User: The site on indolepyruvate oxidoreductase subunit beta mixes nonpolar side chains with charged ones across helices, strands and loops. How can a nanobody cover the greasy surface while giving those charges partners?

Target: MKKPKEFNIVAIGTGGQGILTLTFIIAEAALRQGYDVKTSELHGLAQRGGSVSCHIRFGKKIYSPIVRESEANLIIALEPLEALRACYYGSKENGTVILFNTFPIVPLSVSILKESYPSLEKIENVLKEFSLKVIPINATEIAKKELGKGVFANVFMLGYAFGLNLIPIEKKNLEEGIKEVVKEKYLESNLRAFELGVEKAKS

Starting nanobody: QVQLQESGGGLVEAGGSLRLSCLGSGLTSSIIEMGWFRQAPGKEREFVASILFLLNVPNYADSVKGRFTISRDNAKNTVYLQMSSLKPEDTAVYYCAGLARFMERVWGQGTQVTVSS

In silico complex, binder last:
């Protein structure tokens, strides 16, 4: 895998989906691979259970923690509606891939009427205008079925992105990132979630 | 630069209705979501409702769900909050807020809503 001058990731979801954990894992892995790394955390309008967005930039030299409009290489969305908030960071011409979890989540402190939630088809059609490729996966349902809990969807998505060759970080460094960031009592489950994501990318 | 201007506030009896408007001006193409917050005397500013510009998806605080409706007029660069079944506890200064593509917040100056019993 060639070492890029710059690689830009936007990770987005709702509170409680582990966006910060995912961000710290990627940043640690990128550091171990010898990249310069900068990250930032951004929040939407709602105070609790609302949108959480993290920018992760790594490469030879990184001057700012913020991904510019249209410059994301990879967008990882843990909730389908949240992908719409981040899609502006992508573009077809810059080769952006959007990987998104198709399981919808309504925040505890803010709700959306079920009849107002757009269909996955409508969401995908919008995302296609901002990306070269849109990859849906029901990571939450797979994590619930195979690991017993949907909370592992974030690390599953990371494994899936690696298995699809969407992230220029070696598997070993991603695994070491998980070991460094994740608490010992959850380590085995998160490593299993990562490997499950890698396996599903081969199917 | 984005500027937000609220209008439509006033005095209304309990059970009544009121429509707030928020007009965006300036570099409005950078806004991805607009919404409303409110602040009652002695309380913290709290989220009320928002609308995501892509696909016009509304979100509501539980306290106003079913009574308030947020909508958008793309041609006029305006977001509306239709408030119905108003209660005295809805009395507050209502602030329009915008969220730019870098998650930067923009605020209006506020409009007073007073619900009398």
């Amino acid at each position: 895998m060639k070492k890029p001058k710059e690689f830009n990731i936007v990770a987005i979801g709702t509170g409680g989906q582990g966006i910060l954990t995912l961000t710290f894992i990627i940043a640690e892995a990128a550091l171990r691979q010898g990249y310069d790394v900068k990250t930032s955390e951004l929040h939407g309008l709602a105070q609790r259970g609302g949108s959480v967005s993290c920018h992760i930039r790594f490469g030879k030299k990184i001057y700012s923690p913020i991904v510019r409009e249209s410059e994301a290489n990879l967008i990882i969305a843990l909730e389908p509606l949240e992908a719409l908030r981040a899609c502006y960071y992508g573009s077809k011409e810059n080769g952006t891939v959007i990987l998104f979890n198709t399981f919808p989540i309504v925040p505890l402190s803010v709700s959306i009427l079920k009849e107002s939630y757009p269909s996955l088809e409508k969401i995908e059609n919008v995302l296609k205008e901002f990306s070269l490729k849109v990859i849906p996966i029901n990571a939450t349902e797979i994590a619930k079925k195979e690991l017993g809990k949907g909370v592992f969807a974030n690390v599953f998505m990371l494994g899936y992105a690696f298995g699809l060759n969407l992230i220029p970080i070696e598997k070993k460094n991603l695994e070491e990132g998980i070991k460094e960031v994740v608490k010992e009592k959850y380590l085995e489950s998160n490593l299993r979630a990562f490997e499950l994501g890698v396996e599903k990318a081969k199917s | 630069q984005v500027q937000l201007q609220e209008s439509g506030g006033g005095l209304v009896e309990a059970g009544g209705s009121l429509r707030l408007s928020c007009l965006g001006s300036g570099l409005t193409s950078s806004i991805i979501e607009m919404g409303w917050f409110r602040q009652a005397p002695g309380k913290e500013r709290e989220f009320v409702a928002s609308i995501l510009f892509l696909l016009n998806v509304p979100n509501y605080a539980d306290s106003v769900k079913g009574r308030f409706t947020i909508s958008r007029d793309n041609a006029k660069n305006t977001v509306y909050l239709q408030m119905s079944s108003l209660k005295p506890e809805d009395t507050a200064v209502y602030y329009c807020a915008g969220l730019a593509r870098f998650m930067e917040r923009v605020w209006g100056q506020g409009t007073q809503v007073t619900v009398s019993s």

Reply: That takes matching both shape and charge. All structures and outcomes here are computed rather than measured. Numbering is sequential along each chain, not by an antibody scheme. Mutations are always in the binder, and the residues they contact belong to the target.

User: What does the first trial, Leu52→Ile/Leu54→Ala in CDR2, do?

Reply: It is predicted to bind much more weakly than the start. Leu52 originally rests against target Leu81, Leu84 and Arg85, and Leu54 against Leu84, Tyr88 and Val126. Reshaping one and shortening the other may spoil that fit, but the variant has no reliable pose.

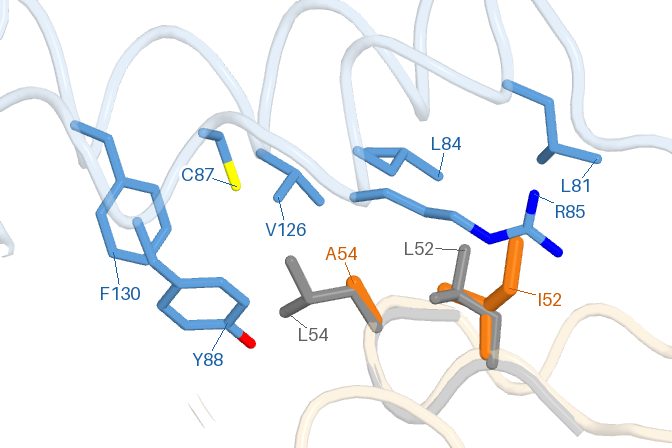
Leu52→Ile/Leu54→Ala near target Leu84, Arg85 and Tyr88, with old side chains gray, new ones orange and target residues blue. In every panel, a dashed line is a polar contact in that particular model; only those that persist from model to model count as bonds in the text.

User: And Val57→Pro/Leu99→Phe?

Reply: This is computed to be highly unfavorable. In the start, CDR2's Val57 meets target Leu81 and Pro118, while CDR3's Leu99 meets Leu45. The variant cannot be placed confidently, so proline strain and phenylalanine crowding remain guesses.

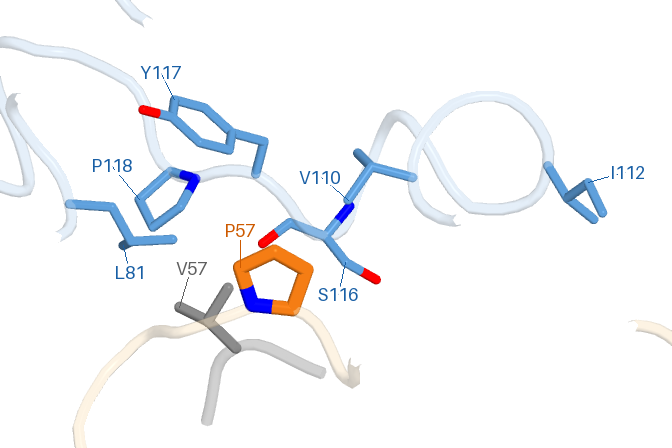
Val57→Pro near target Leu81 and Pro118.

User: What about Ser30→Arg/Phe102→Asn?

Reply: It is predicted to bind more tightly and becomes the running best. Ser30 in CDR1 has no steady partner, whereas arginine reaches target Glu69 for a salt bridge. In CDR3, Asn102 gives up phenylalanine's packing against Ile66, Arg68 and Tyr89. The charge pair may outweigh that loss, though neither mutation is tested alone.

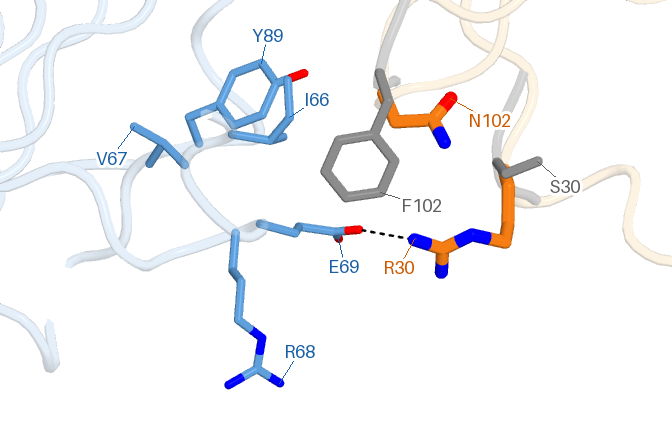
Ser30→Arg/Phe102→Asn near target Ile66, Glu69 and Tyr89.

User: How does Glu33→Thr in CDR1 fare?

Reply: It is predicted to destabilize the complex greatly. Threonine keeps the contact with target Leu45 but loses the salt bridge to Arg85, suggesting that glutamate's charge and reach matter here.

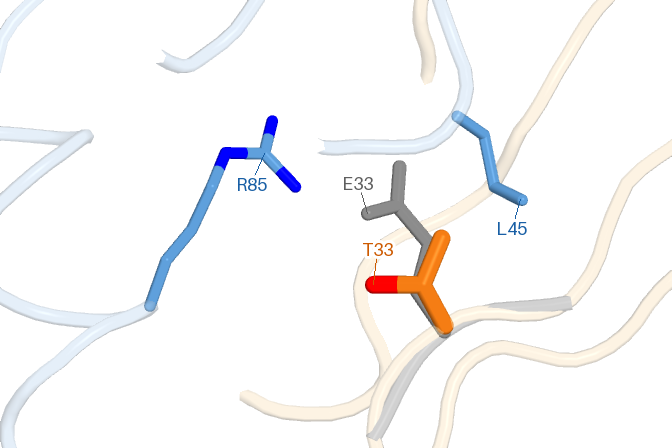
Glu33→Thr near target Leu45 and Arg85.

User: And Leu54→Arg/Pro58→Thr/Met103→Phe?

Reply: This is expected to be a stronger binder, and all three carry forward. Arg54 keeps target Val126 and trades Leu84 and Tyr88 for a salt bridge with Glu129. Thr58 only grazes Ser116, where proline packs. In CDR3, Met103 meets just Leu42, while phenylalanine also reaches Ile12, His43, Gly44, Ser53, Arg85 and Tyr89. The ring plausibly fills a pocket, but the gain belongs to the set.

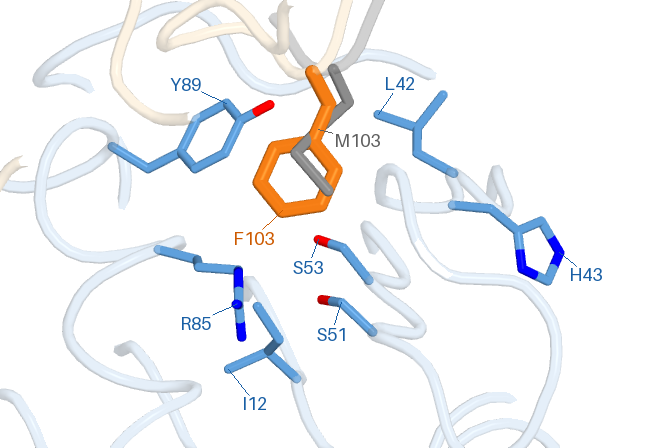
Met103→Phe near target Ile12, Leu42, His43 and Tyr89.

User: What comes of Val57→Ile/Arg105→Phe?

Reply: The pair is computed to be unfavorable. Ile57 retains target Leu81 and Pro118, and Phe105 in CDR3 adds Gly44 to the existing Leu45 contact. These contacts do not explain the decline.

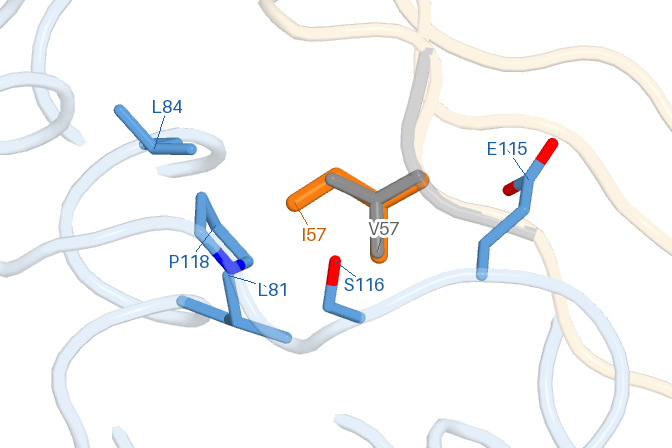
Val57→Ile near target Leu81 and Pro118.

User: And Gly35→Tyr/Leu52→Ala?

Reply: A much weaker binder is expected. Tyr35 in CDR1 packs against target Leu45, which glycine only brushes, but binder Glu33 and Leu99 lose their hold on it. Ala52 loses leucine's contacts with Leu81, Leu84 and Arg85. The pair may crowd one spot while hollowing out another.

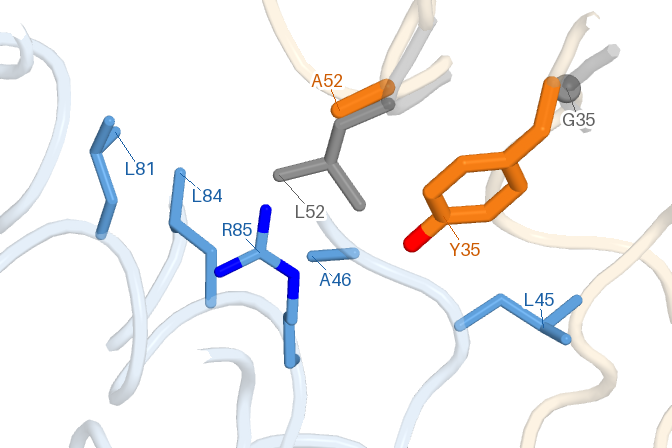
Gly35→Tyr/Leu52→Ala near target Leu45, Leu81 and Leu84.

User: What does Met34→Thr in CDR1 do?

Reply: Predicted binding is about the same, so methionine stays. Either side chain merely skims target Leu45, which probably leaves little to gain or lose.

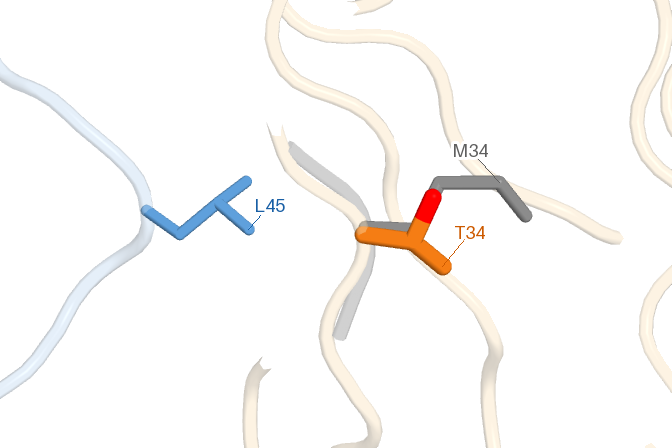
Met34→Thr near target Leu45.

User: How about Arg101→Gly/Asn102→Gln/Phe103→Asn in CDR3?

Reply: This trial is predicted to bind far more weakly. Gly101 loses the salt bridge to target Glu69 and the packing against Tyr88. Gln102 keeps a backbone hydrogen bond to Tyr89 and adds Ile66, but Asn103 retains only Leu42. Losing a charge pair and aromatic packing together probably outweighs the additions.

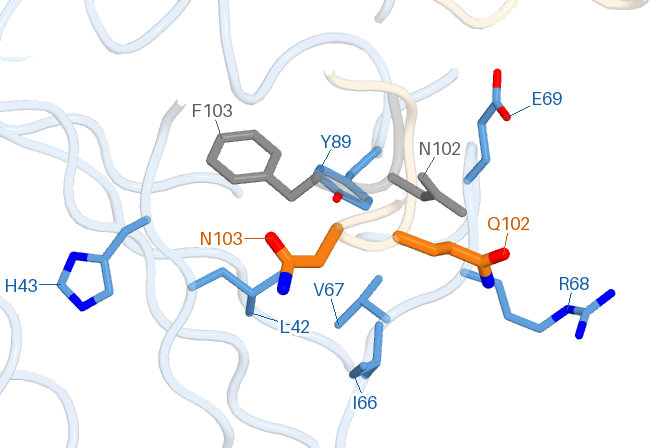
Asn102→Gln/Phe103→Asn near target Leu42, Ile66 and Tyr89.

User: And Glu33→Pro/Phe103→Leu?

Reply: It is computed to be strongly unfavorable. No trustworthy pose emerges, but the mutations remove both the acid that pairs with target Arg85 and the ring beside Leu42 and Tyr89. Either loss could matter.

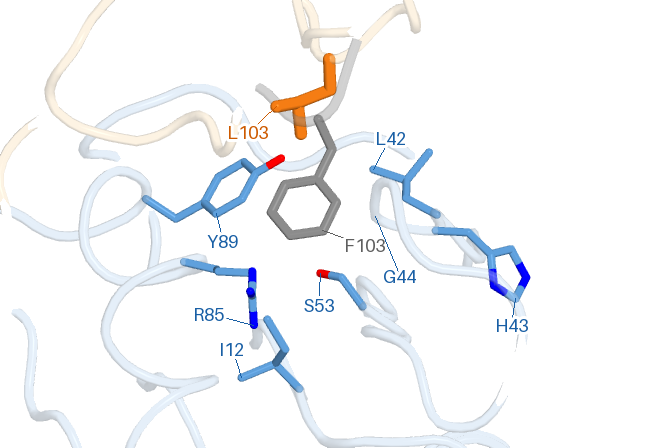
Phe103→Leu, laid onto the earlier design's pose, near target Leu42, Arg85 and Tyr89.

User: What about Ala100→Leu in CDR3?

Reply: The computed effect is neutral, and alanine stays. Neither residue steadily touches the target, so the extra nonpolar bulk apparently has nothing to cover.

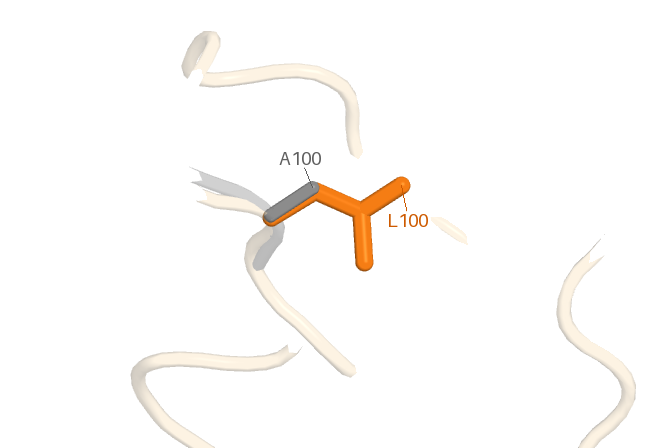
Ala100→Leu, with no target residue close enough to draw.

User: And Asn59→Ile in CDR2?

Reply: This is predicted to stabilize the complex and joins the running best. Asparagine only grazes target Pro107, whereas isoleucine nestles against Val110 and Ile112. The binder's framework engages too: Phe47 meets Val110, while Tyr60 and Asp62 form backbone-to-backbone hydrogen bonds with Ser111 and Ser109, respectively. Matching a nonpolar side chain to this strand seems to bring the backbones into pairing range.

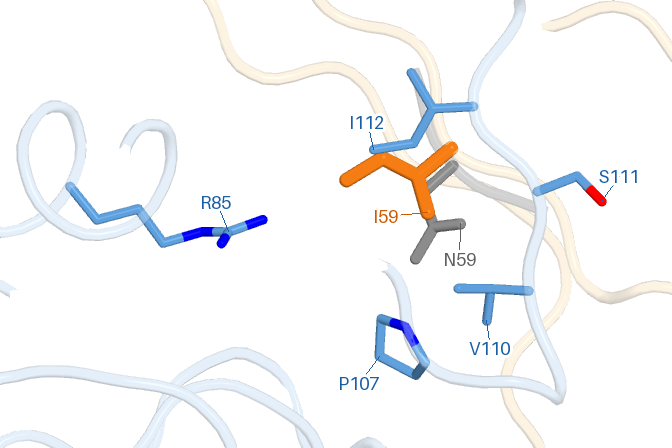
Asn59→Ile near target Pro107, Val110 and Ile112.

User: How does Ile32→Arg/Gly35→Asp/Leu99→Asn fare?

Reply: It is expected to be a far weaker binder. In CDR1, Arg32 keeps target Tyr88, loses Arg85 and bridges to Glu69, but binder Arg30 loses its own bridge there. Asp35 finds no steady partner, and Asn99 largely surrenders leucine's packing against Gly44 and Leu45. The set appears to sacrifice packing while merely relocating a charge pair.

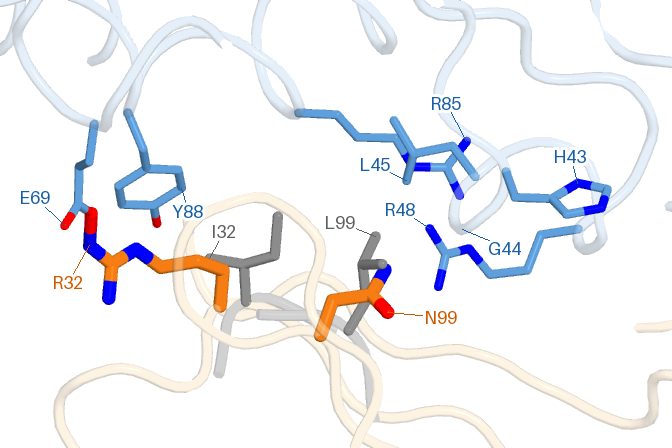
Ile32→Arg/Leu99→Asn near target Leu45, Glu69 and Tyr88.

User: And Ile32→Thr/Val57→Ile/Ile59→Asn?

Reply: The prediction is a large destabilization. Thr32 loses target Arg85, while Ile57 keeps valine's partners. With asparagine back at 59, the Val110 and Ile112 packing and the neighboring backbone pairing disappear. That reversal probably contributes, given the result for Asn59→Ile alone.

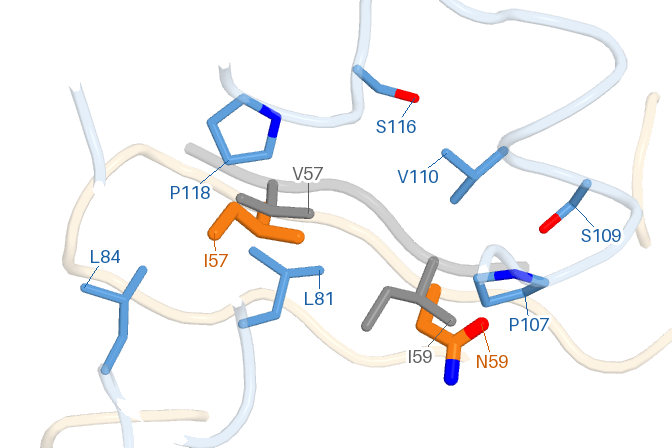
Val57→Ile/Ile59→Asn near target Leu81, Pro107 and Val110.

User: What does Thr58→Pro/Phe103→Gly do?

Reply: It is predicted to bind more weakly. Thr58 hydrogen-bonds to target Ser116 in the running best, and proline offers only packing there. Gly103, lacking a side chain, just brushes His43 and Tyr89, presumably leaving the ring's pocket empty.

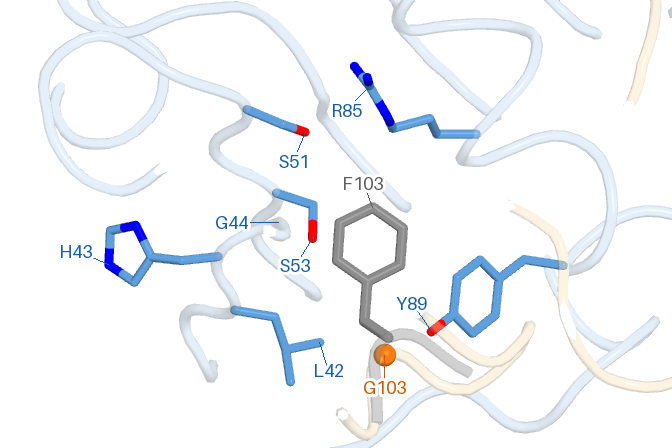
Phe103→Gly near target Leu42, His43 and Tyr89.

User: And Leu55→Asp/Ile59→Tyr in CDR2?

Reply: This is computed to be very unfavorable. Leu55 lies among target Leu84, Pro118, Lys122, Ile123 and Val126, whereas aspartate meets only Leu81 and Pro118. Tyr59 contacts Ala46 and Pro107 instead of Val110 and Ile112, and the binder shifts. A charge probably suits the first patch poorly, and tyrosine may be too bulky for the second.

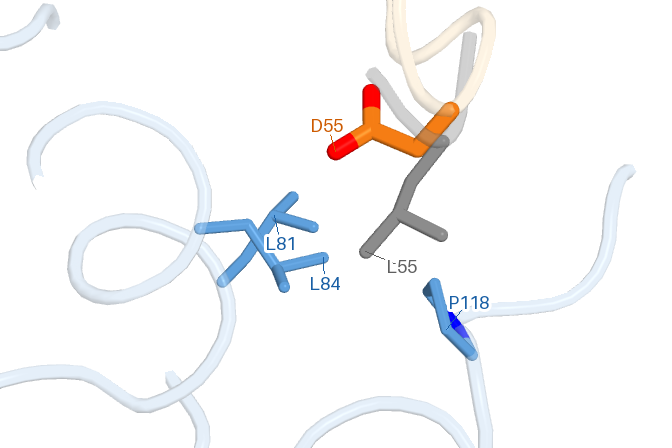
Leu55→Asp, with the old binder laid onto the new pose, near target Leu81, Leu84 and Pro118.

User: How about Ile32→Thr/Asn102→Ser?

Reply: A weaker binder is expected. Ser102 preserves the backbone hydrogen bond to target Tyr89, while the smaller, more polar Thr32 keeps Tyr88 but loses Arg85. That lost packing is a plausible cause, though the pair does not isolate it.

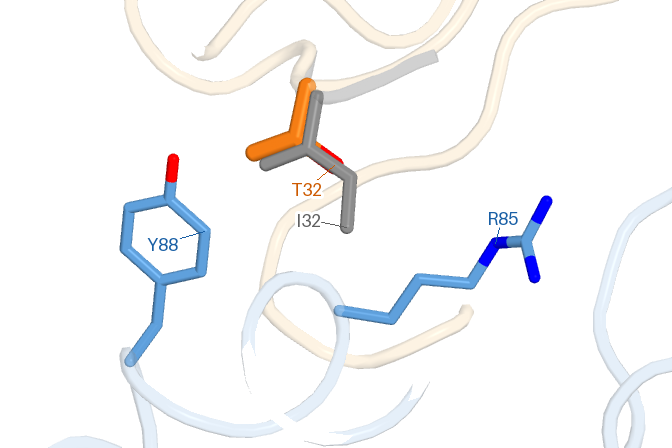
Ile32→Thr near target Arg85 and Tyr88.

User: And Glu33→Arg/Gly35→Ala/Gly98→Pro?

Reply: The set is predicted to destabilize the complex severely. Arginine puts a positive charge where glutamate pairs with target Arg85, and both glycines, in CDR1 and CDR3, sit at the edge of Leu45. Repulsion, crowding or backbone strain could contribute, but the pose is too uncertain to tell.

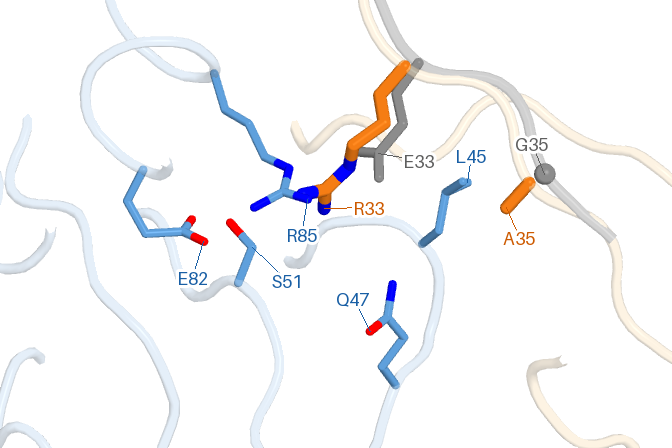
Glu33→Arg/Gly35→Ala, laid onto the earlier design's pose, near target Leu45 and Arg85.

User: Which design is best overall?

Reply: The one carrying Ser30→Arg/Leu54→Arg/Pro58→Thr/Asn59→Ile/Phe102→Asn/Met103→Phe. It is predicted to bind much more tightly than the start, with a confidently modelled interface.

Final nanobody: QVQLQESGGGLVEAGGSLRLSCLGSGLTSRIIEMGWFRQAPGKEREFVASILFRLNVTIYADSVKGRFTISRDNAKNTVYLQMSSLKPEDTAVYYCAGLARNFERVWGQGTQVTVSS

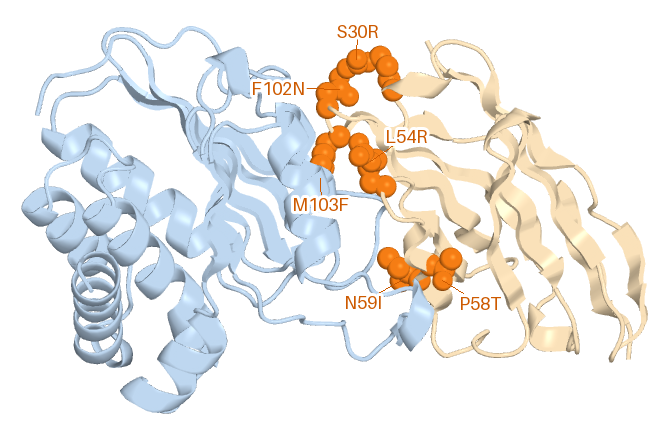
The whole final complex, with the target pale blue, the binder pale orange and side chains that differ from the start as orange spheres.

User: What does this target want from a binder?

Reply: The predictions favor nonpolar packing supported by complementary charges. Single mutations give the clearest evidence: glutamate at binder position 33 for target Arg85, and isoleucine at 59 for Val110 and Ile112.

Combined mutations suggest an aromatic ring at 103 beside target Leu42 and Tyr89, aliphatic side chains at 32, 52 and 55 against the helices, and leucine at 99 over Leu45. They also support arginines at 30 and 101 for target Glu69, and at 54 for Glu129.

The predictions argue against removing the acid at 33, or making the packing residues smaller or polar. Sets that enlarge binder Gly35, replace Val57 or introduce proline also fare poorly, though the individual causes remain unresolved.